Mutating a minibinder against a DUF4783 domain-containing protein from Aureispira

A tyrosine lay at the heart of the site, on a β-sheet face where aromatic and aliphatic side chains were bordered by charged ones. That face belonged to the target, a DUF4783 domain-containing protein from Aureispira, and the binder was a 68-residue helical design. All structures and binding effects here were estimated by computation and would need confirming by experiment.

Target sequence: MKTLLLLLVATTLYGQPDFKSVISAIKAGNTAGIGAYMDANVEVTVGDKDGIYAKSKAISVVSDFFKEHIPSNCSLVHSGAARDEASYYCIGNLSAKGAQYRVYIFFKKVGGTYLIQEMRFEKE

Starting binder: MKKEEEKEKKNKKVLKEFKIIVRMMKKHTGKKGYSKEEIVEEALEFLKGDEDYDLFKSFLKFFLKEQQ

Co-folded model of the target and the binder:
């Protein structure tokens, strides 16, 4: 009974994207860490840039943004599943170089792993 | 007068965020045959528990009209 209960709890905790690790990587400006959660192609929207990029280019686009806007804090505001139970969204607040950004991230389950499909950085 | 200005600013901010979420959901889930109404309801369900949830909910009818 105890062992079965622990397995159910652990399965529940790992049955969704690792929102905290992604938010923590953003806070640290760790674009390689963000890249570990990216799919092969990711849409990135930041400022006037909006494009679908191969992972390595998406990492570069986010890295260039962080070079101009060094993160100082990023916190998870909200997260949840889509109706299809294979997609998840999260919303974060990013403080970067004295400006505030709302961060929107879309994850989709790909081969048993939740991978980022889109990231949006909207200046507040 | 000041209370009305603050309420209007909050309404505009909340509506802007709702539009972004709906747009992202349309992009990533609309290909599965979901109706416009289902996508907007999905966005609202995602926002359940948000401190502004009641305000998001109040925009549902107006947002559906605007998308026409």
């Amino acid at each position: 009974m105890k062992t079965l209960l622990l397995l159910l709890v652990a399965t529940t905790l790992y049955g969704q994207p690792d929102f905290k690790s992604v938010i923590s990587a953003i806070k640290a400006g760790n674009t390689a860490g963000i890249g570990a959660y990216m799919d092969a192609n990711v849409e990135v929207t930041v400022g006037d840039k909006d494009g679908i990029y191969a992972k390595s280019k998406a990492i570069s686009v986010v890295s260039d943004f962080f070079k101009e806007h060094i993160p100082s804090n990023c916190s998870l505001v909200h997260s949840g599943a889509a109706r299809d139970e294979a997609s998840y969204y999260c919303i974060g607040n990013l403080s970067a170089k004295g400006a505030q950004y709302r961060v929107y991230i879309f994850f989709k389950k790909v081969g048993g792993t939740y991978l980022i499909q889109e990231m949006r950085f909207e200046k507040e | 007068m000041k209370k009305e200005e603050e309420k209007e600013k909050k309404n505009k901010k909340v509506l802007k965020e709702f539009k972004i979420i709906v747009r992202m959901m349309k992009k990533h889930t609309g290909k599965k045959g979901y109706s416009k109404e289902e996508i907007v309801e999905e966005a609202l369900e995602f926002l359940k528990g948000d401190e502004d949830y009641d305000l998001f909910k109040s925009f549902l009818k107006f947002f559906l009209k605007e998308q026409q």

In the binder's first helix, E17 paired with target R102 and hydrogen-bonded to the central tyrosine, Y104. Binder I20, I21, M24 and M25 covered the patch around target Y89 and Y104, while binder K27 and H28 reached target E118. The second helix placed E38 and E42 against target R83, and F46 against target H78. Each candidate was built on and compared with the best design so far, called the template.

1. E38W and E45S together were predicted to be beneficial. At binder position 38, a salt bridge to target R83 gave way to a tryptophan that lay against target A82 and R83 and hydrogen-bonded to the A81 backbone. Binder S45 formed a hydrogen bond to target H78, where the glutamate had made no lasting contact. The binder also shifted, bringing its I21 onto target Y89 and I91. Either mutation, or the new seating, could have supplied the gain. This candidate became the template.

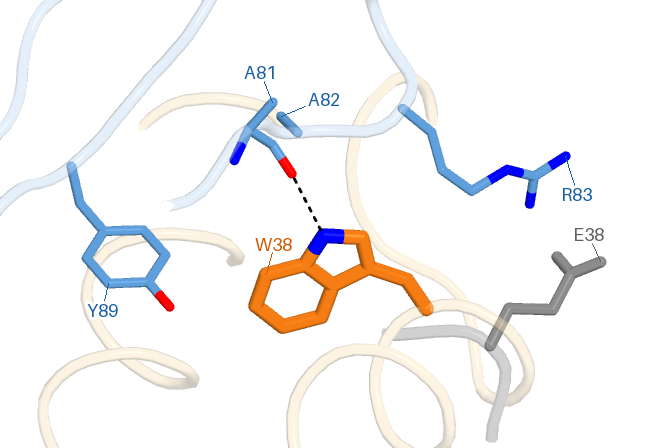
E38W beside target A81, A82, R83 and Y89, with the old binder overlaid on the new pose, the old side chain gray, the new one orange and target residues blue. Here and below, any dashes link polar atoms that lie close in one sampled model; the description keeps to bonds found in a majority of the models.

2. With M24I and S35Y, predicted affinity fell sharply. Binder I24 kept the methionine's contacts with target F106 and E118 but no longer reached Y104, perhaps because a shorter, branched side chain could not span the patch. In the binder's loop, Y35 lost the serine's contact with target R83, so the cost may have been shared. Neither mutation was kept.

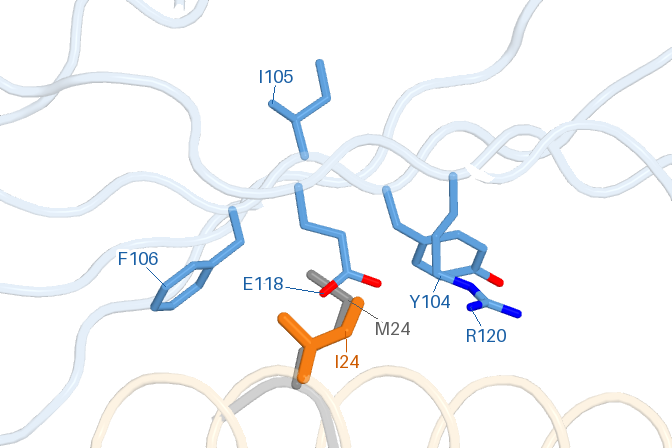
M24I among target Y104, F106, E118 and R120.

3. The pair I20R and K32W was predicted to be severely damaging, and the binder could not be placed reliably. In the template, binder I20 had rested on target Y104, and binder K32 had made a backbone-to-backbone hydrogen bond with target D84. A charge at a nonpolar contact or a bulky ring in the loop might have been responsible. The template stood.

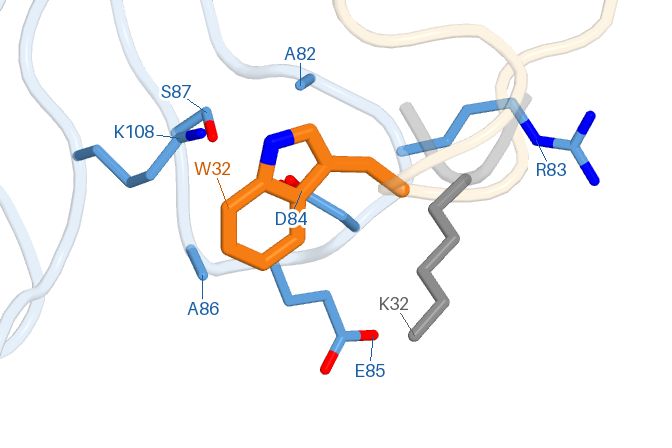
K32W near target R83, D84, S87 and K108, with the candidate overlaid on the template's pose.

4. M24V with K32H was predicted to be deleterious and was set aside. Binder V24 touched target Y89, F106 and E118 but, like isoleucine, missed Y104, again suggesting that methionine's reach mattered. Binder H32 lost the backbone hydrogen bond to target D84, and the neighboring G33 and S35 let go of target R83, which offered a second possible cause.

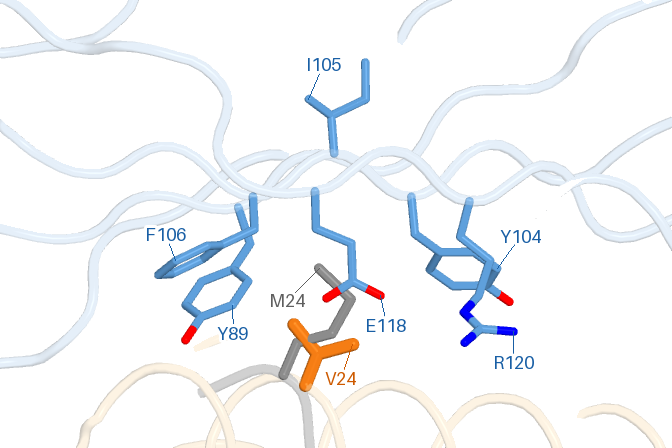
M24V with target Y89, Y104, F106 and E118.

5. Predicted affinity fell for M25F combined with F46M. Binder F25 retained the methionine's contacts with target A82, Y89 and F106 and added A81. Binder M46, however, only grazed target H78, whereas the phenylalanine had lain against both H78 and I91. Loss of that ring's broad surface seemed the likelier cause, though the mutations were not separated. The template was unchanged.

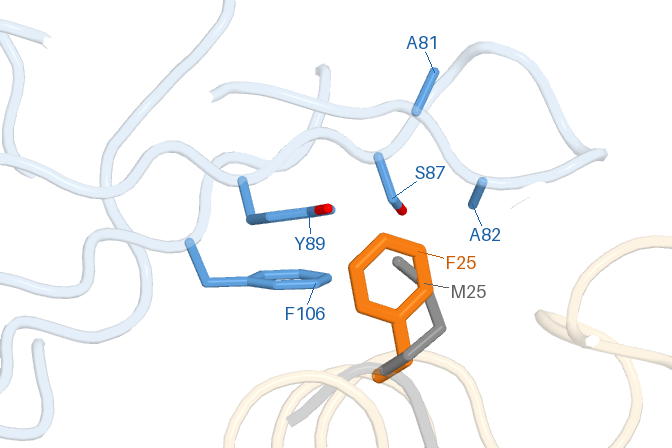
M25F beside target A81, A82, Y89 and F106.

6. E17L alone was predicted to be strongly deleterious, leaving no dependable model of the complex. The binder's glutamate had formed a salt bridge with target R102 and a hydrogen bond with Y104 while also touching I91. Leucine could offer nonpolar surface but neither polar interaction, which suggested that the carboxylate helped anchor the first helix. The mutation was dropped.

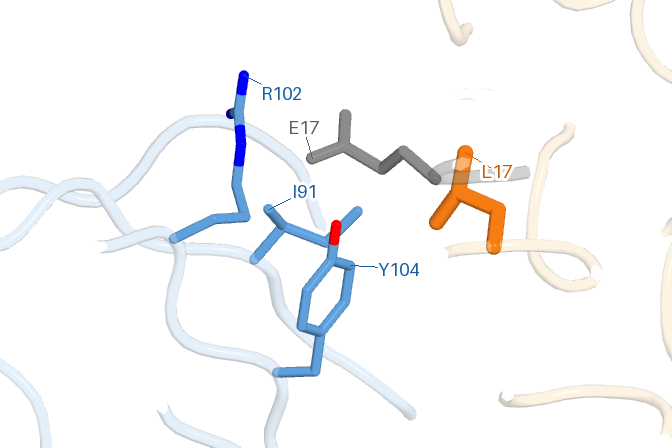
E17L facing target I91, R102 and Y104.

7. The candidate carrying S35W and F46I had lower predicted affinity. Neither new side chain held a stable contact, where binder S35 had touched target R83 and binder F46 had covered target H78 and I91. Binder W38 also moved from target A82 and R83 to Y89. Isoleucine, like methionine, appeared unable to fill the ring's place, although the loop mutation could have contributed. Both were discarded.

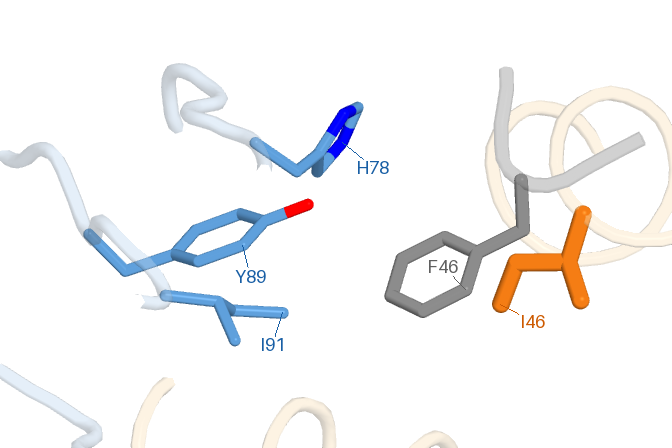
F46I next to target H78, Y89 and I91.

8. E17W and M24W were predicted to be highly damaging together, and no trustworthy binding arrangement emerged. The first removed the binder carboxylate that had engaged target R102 and Y104. The second put a rigid indole where a flexible methionine had fitted against target Y104, F106 and E118. Lost polar bonds and crowding were both plausible, and the template was retained.

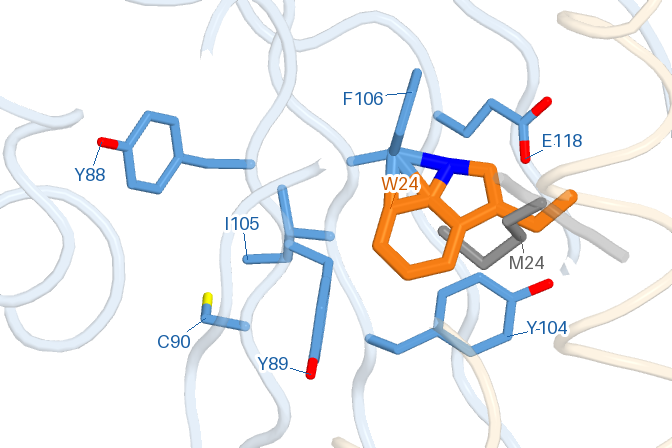
M24W among target Y89, Y104, F106 and E118.

9. A large fall in predicted affinity followed H28K with W38F. Binder K28 still touched target F106, Q117 and E118 and gained salt bridges to E43 and E118, but the histidine's hydrogen bond to E118 and its backbone bond to target K108 were gone. Binder F38, lacking the indole NH, lost the bond to the target A81 backbone and kept only A82. The added charge pairing evidently did not offset the losses, and neither mutation advanced.

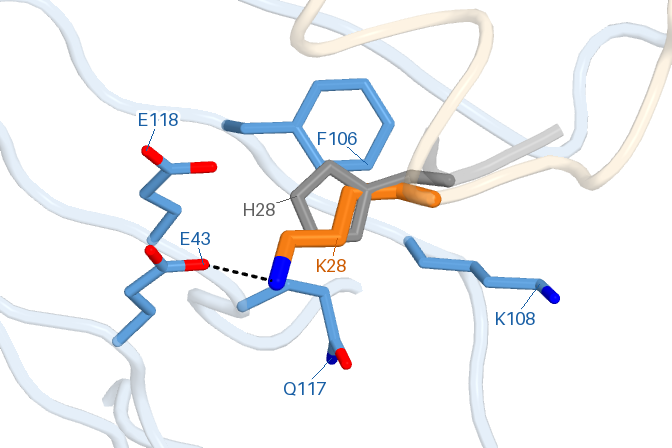
H28K with target E43, F106, K108, Q117 and E118.

10. K27Y by itself was predicted to be very damaging. The binder's lysine had formed salt bridges with target E43 and E118, whereas tyrosine merely brushed those residues and I52. The binder shifted, breaking the salt bridge from its K16 to target E122 and taking its I21 off target I91. This acidic edge of the site seemed to call for a positive charge, and K27 stayed.

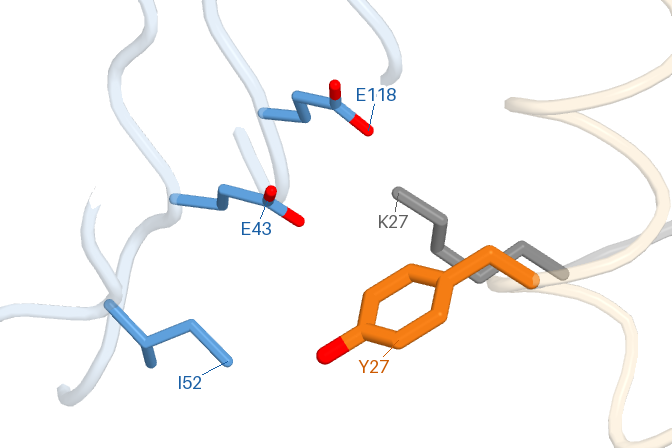
K27Y near target E43, I52 and E118.

11. For I21L with K32Y, the predicted effect was deleterious. Binder L21 met target Y89 and I91 just as isoleucine had. The visible changes lay in the binder's loop, where Y32 gave up the backbone bond to target D84 for a glancing contact with R83, and binder G33 and S35 released that arginine. A subtler misfit of leucine could not be excluded. The pair was not adopted.

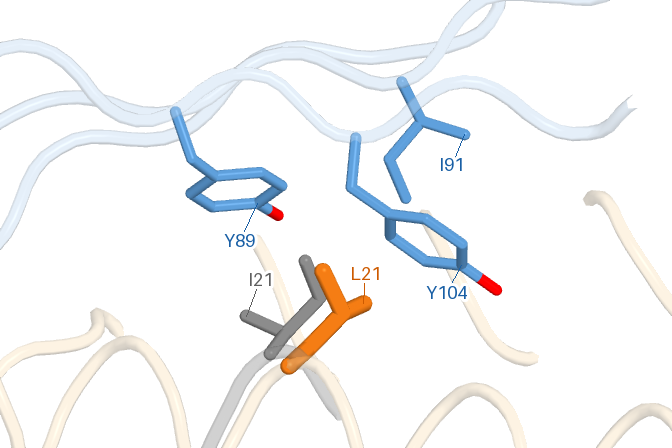
I21L against target Y89, I91 and Y104.

12. Predicted affinity rose with E17D. Binder D17 preserved the salt bridge to target R102, the hydrogen bond to Y104 and the packing against I91 and Y104, while binder K48 gained a hydrogen bond to the target V77 backbone. The shorter acid may have made the same polar bonds with less flexibility to surrender. Binder G33 and S35 released target R83 here too, so those contacts appeared dispensable. This candidate became the template.

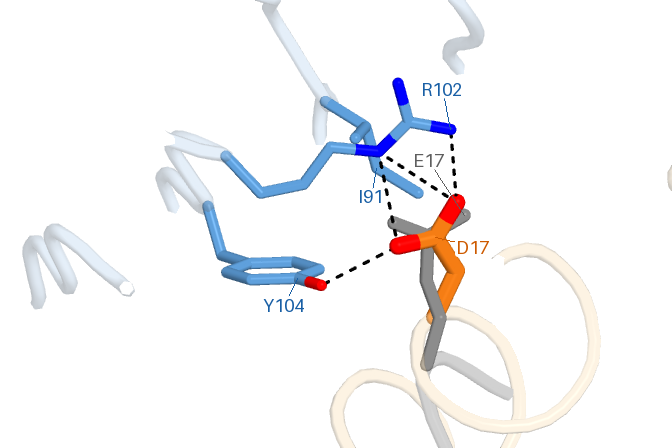
E17D facing target I91, R102 and Y104.

13. T29R was predicted to be neutral. The binder's threonine had touched target D84 and F106; arginine formed a salt bridge with D84 and lay against S87 and F106, but also approached the positive charge of target K108. Binder H28 lost its backbone bond to that lysine. Attraction and repulsion may have roughly cancelled, and the template kept T29.

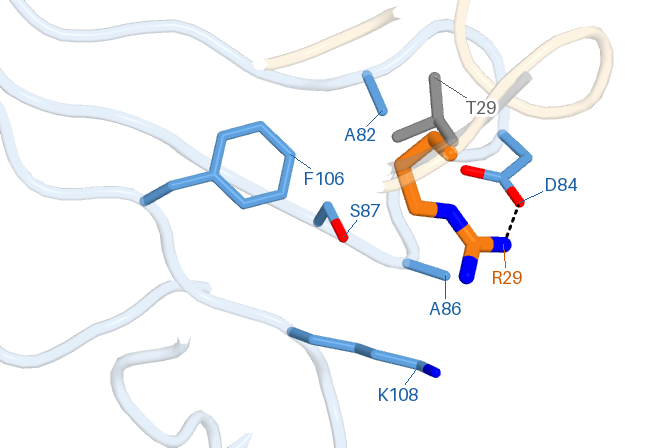
T29R among target D84, S87, F106 and K108.

14. Combining K27N and W38D lowered predicted affinity. Binder N27 hydrogen-bonded to target E43 but, being uncharged, could not replace the salt bridges to E43 and E118. Binder D38 touched target R83 while losing the tryptophan's hold on A81 and A82. Either loss could have accounted for the fall, and neither mutation was carried forward.

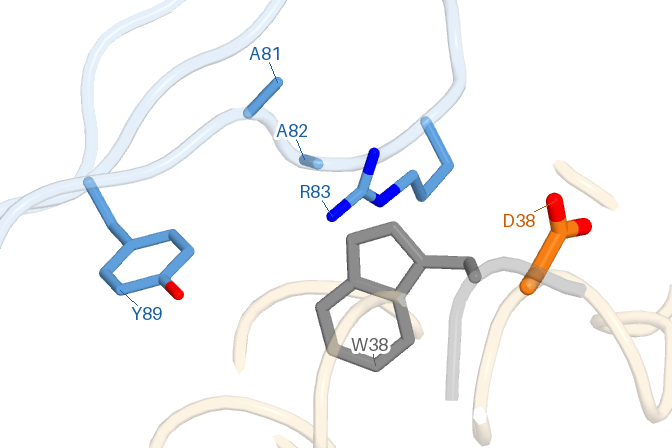
W38D beside target A81, A82, R83 and Y89.

15. T29N with S45E was predicted to be damaging. Binder N29 exchanged packing against target D84 and F106 for hydrogen bonds to S87 and K108, possibly a poor trade where water could compete. Restoring glutamate at binder position 45 removed the hydrogen bond to target H78, and binder K48 lost its bond to target V77. The separate effects were unresolved, and the template remained.

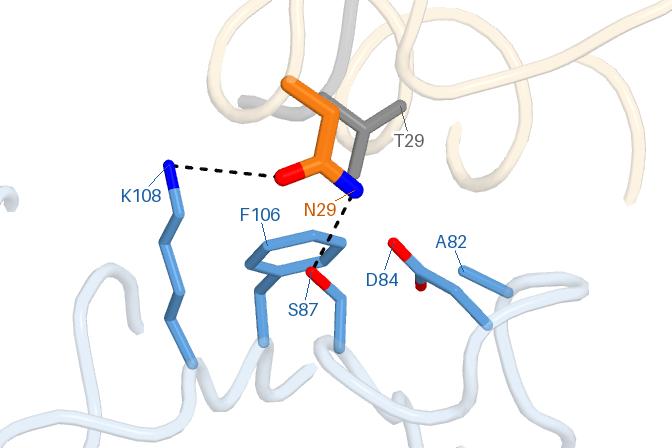
T29N with target D84, S87, F106 and K108.

16. K2S and E42M were jointly predicted to be advantageous. Binder position 2 had no persistent target contact before or after, and M42 only skimmed target Y89, which the glutamate had both touched and hydrogen-bonded. Binder Y34 gained a bond to the target A82 backbone and contact with R83, but binder W38 and S45 lost their hydrogen bonds. These contacts did not clearly explain the gain. Both mutations entered the template.

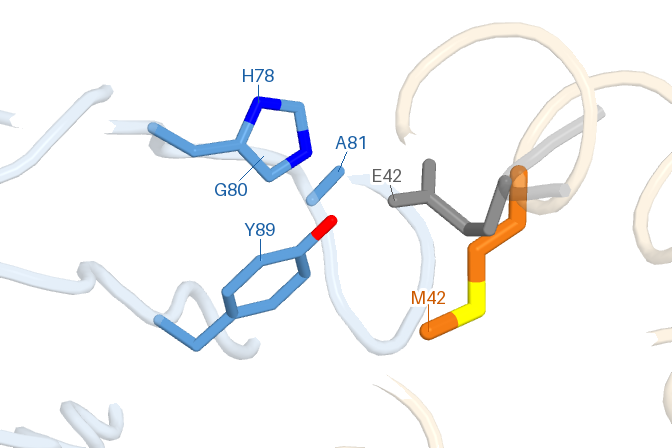
E42M near target H78, G80, A81 and Y89.

17. With F46L and K48L, predicted affinity fell. Binder F46 had spanned target H78, Y89 and I91, whereas leucine reached only H78. Binder L48 lost the lysine's contact with target H78 and its bond to the V77 backbone. The result fitted a preference for an aromatic ring at position 46, though the second mutation again prevented a firm assignment. The template was kept.

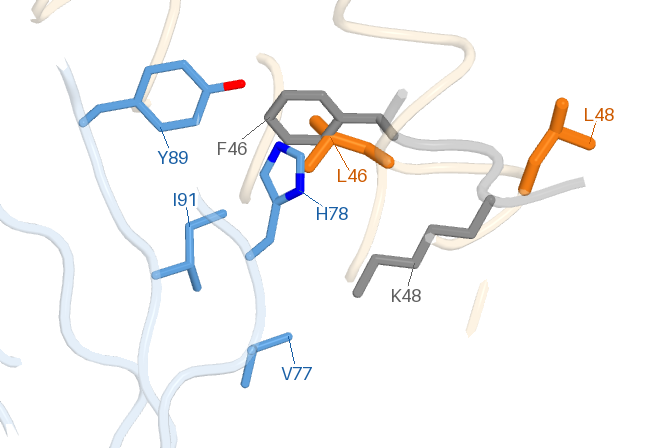
F46L and K48L beside target V77, H78, Y89 and I91.

18. D17Y with M25R was predicted to be severely deleterious, and the binder's position became uncertain. Tyrosine removed the charge that had paired with target R102, while arginine introduced one where binder M25 had rested on target A82. Loss of the acid could have sufficed, judging by E17L, but the arginine's share was unknown. Neither mutation was retained.

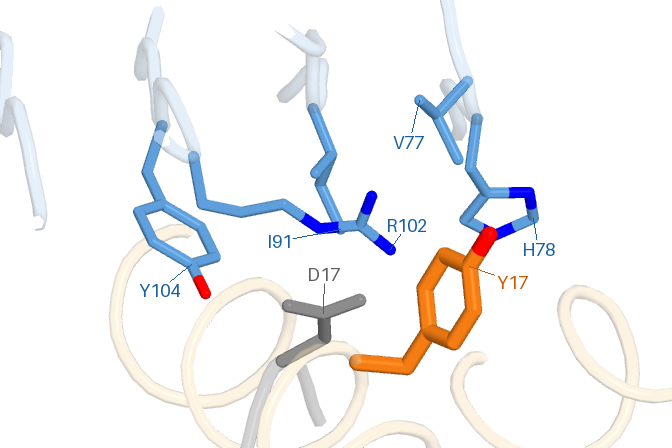
D17Y near target H78, I91, R102 and Y104, with the candidate overlaid on the template's pose.

The best design overall was candidate 16, carrying K2S, E17D, E38W, E42M and E45S. Its predicted binding was far better than that of the starting design, and its interface was modelled with confidence.

Final binder: MSKEEEKEKKNKKVLKDFKIIVRMMKKHTGKKGYSKEWIVEMALSFLKGDEDYDLFKSFLKFFLKEQQ

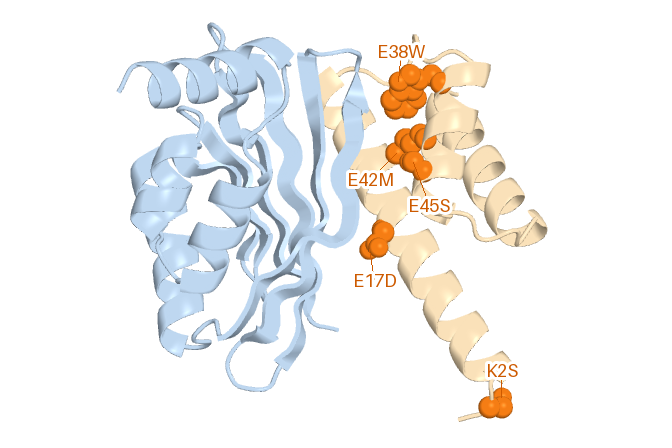
The whole final complex, with the target pale blue, the binder pale orange and side chains that differ from the start as orange spheres.

The predictions favored a first helix with a nonpolar middle held between charged anchors. Single mutations gave the clearest evidence: binder position 17 needed an acid, preferably aspartate, for target R102 and Y104, and position 27 did best as lysine facing target E43 and E118. Between them, binder I20, I21, M24 and M25 covered target A82, Y89, I91, Y104 and F106, and just beyond, binder H28 combined packing with hydrogen bonding.

Paired mutations suggested, less firmly, a long flexible methionine at binder position 24, tryptophan at 38 against target A82, and phenylalanine at 46 across target H78, Y89 and I91. Binder M42 and S45 accompanied predicted gains but had no steady final contacts. Above all, the predictions disfavored removing either charged anchor. They also weighed against candidates with β-branched or bulky residues at binder position 24, nonaromatic residues at 46, or aromatic rings at loop positions 32 and 35.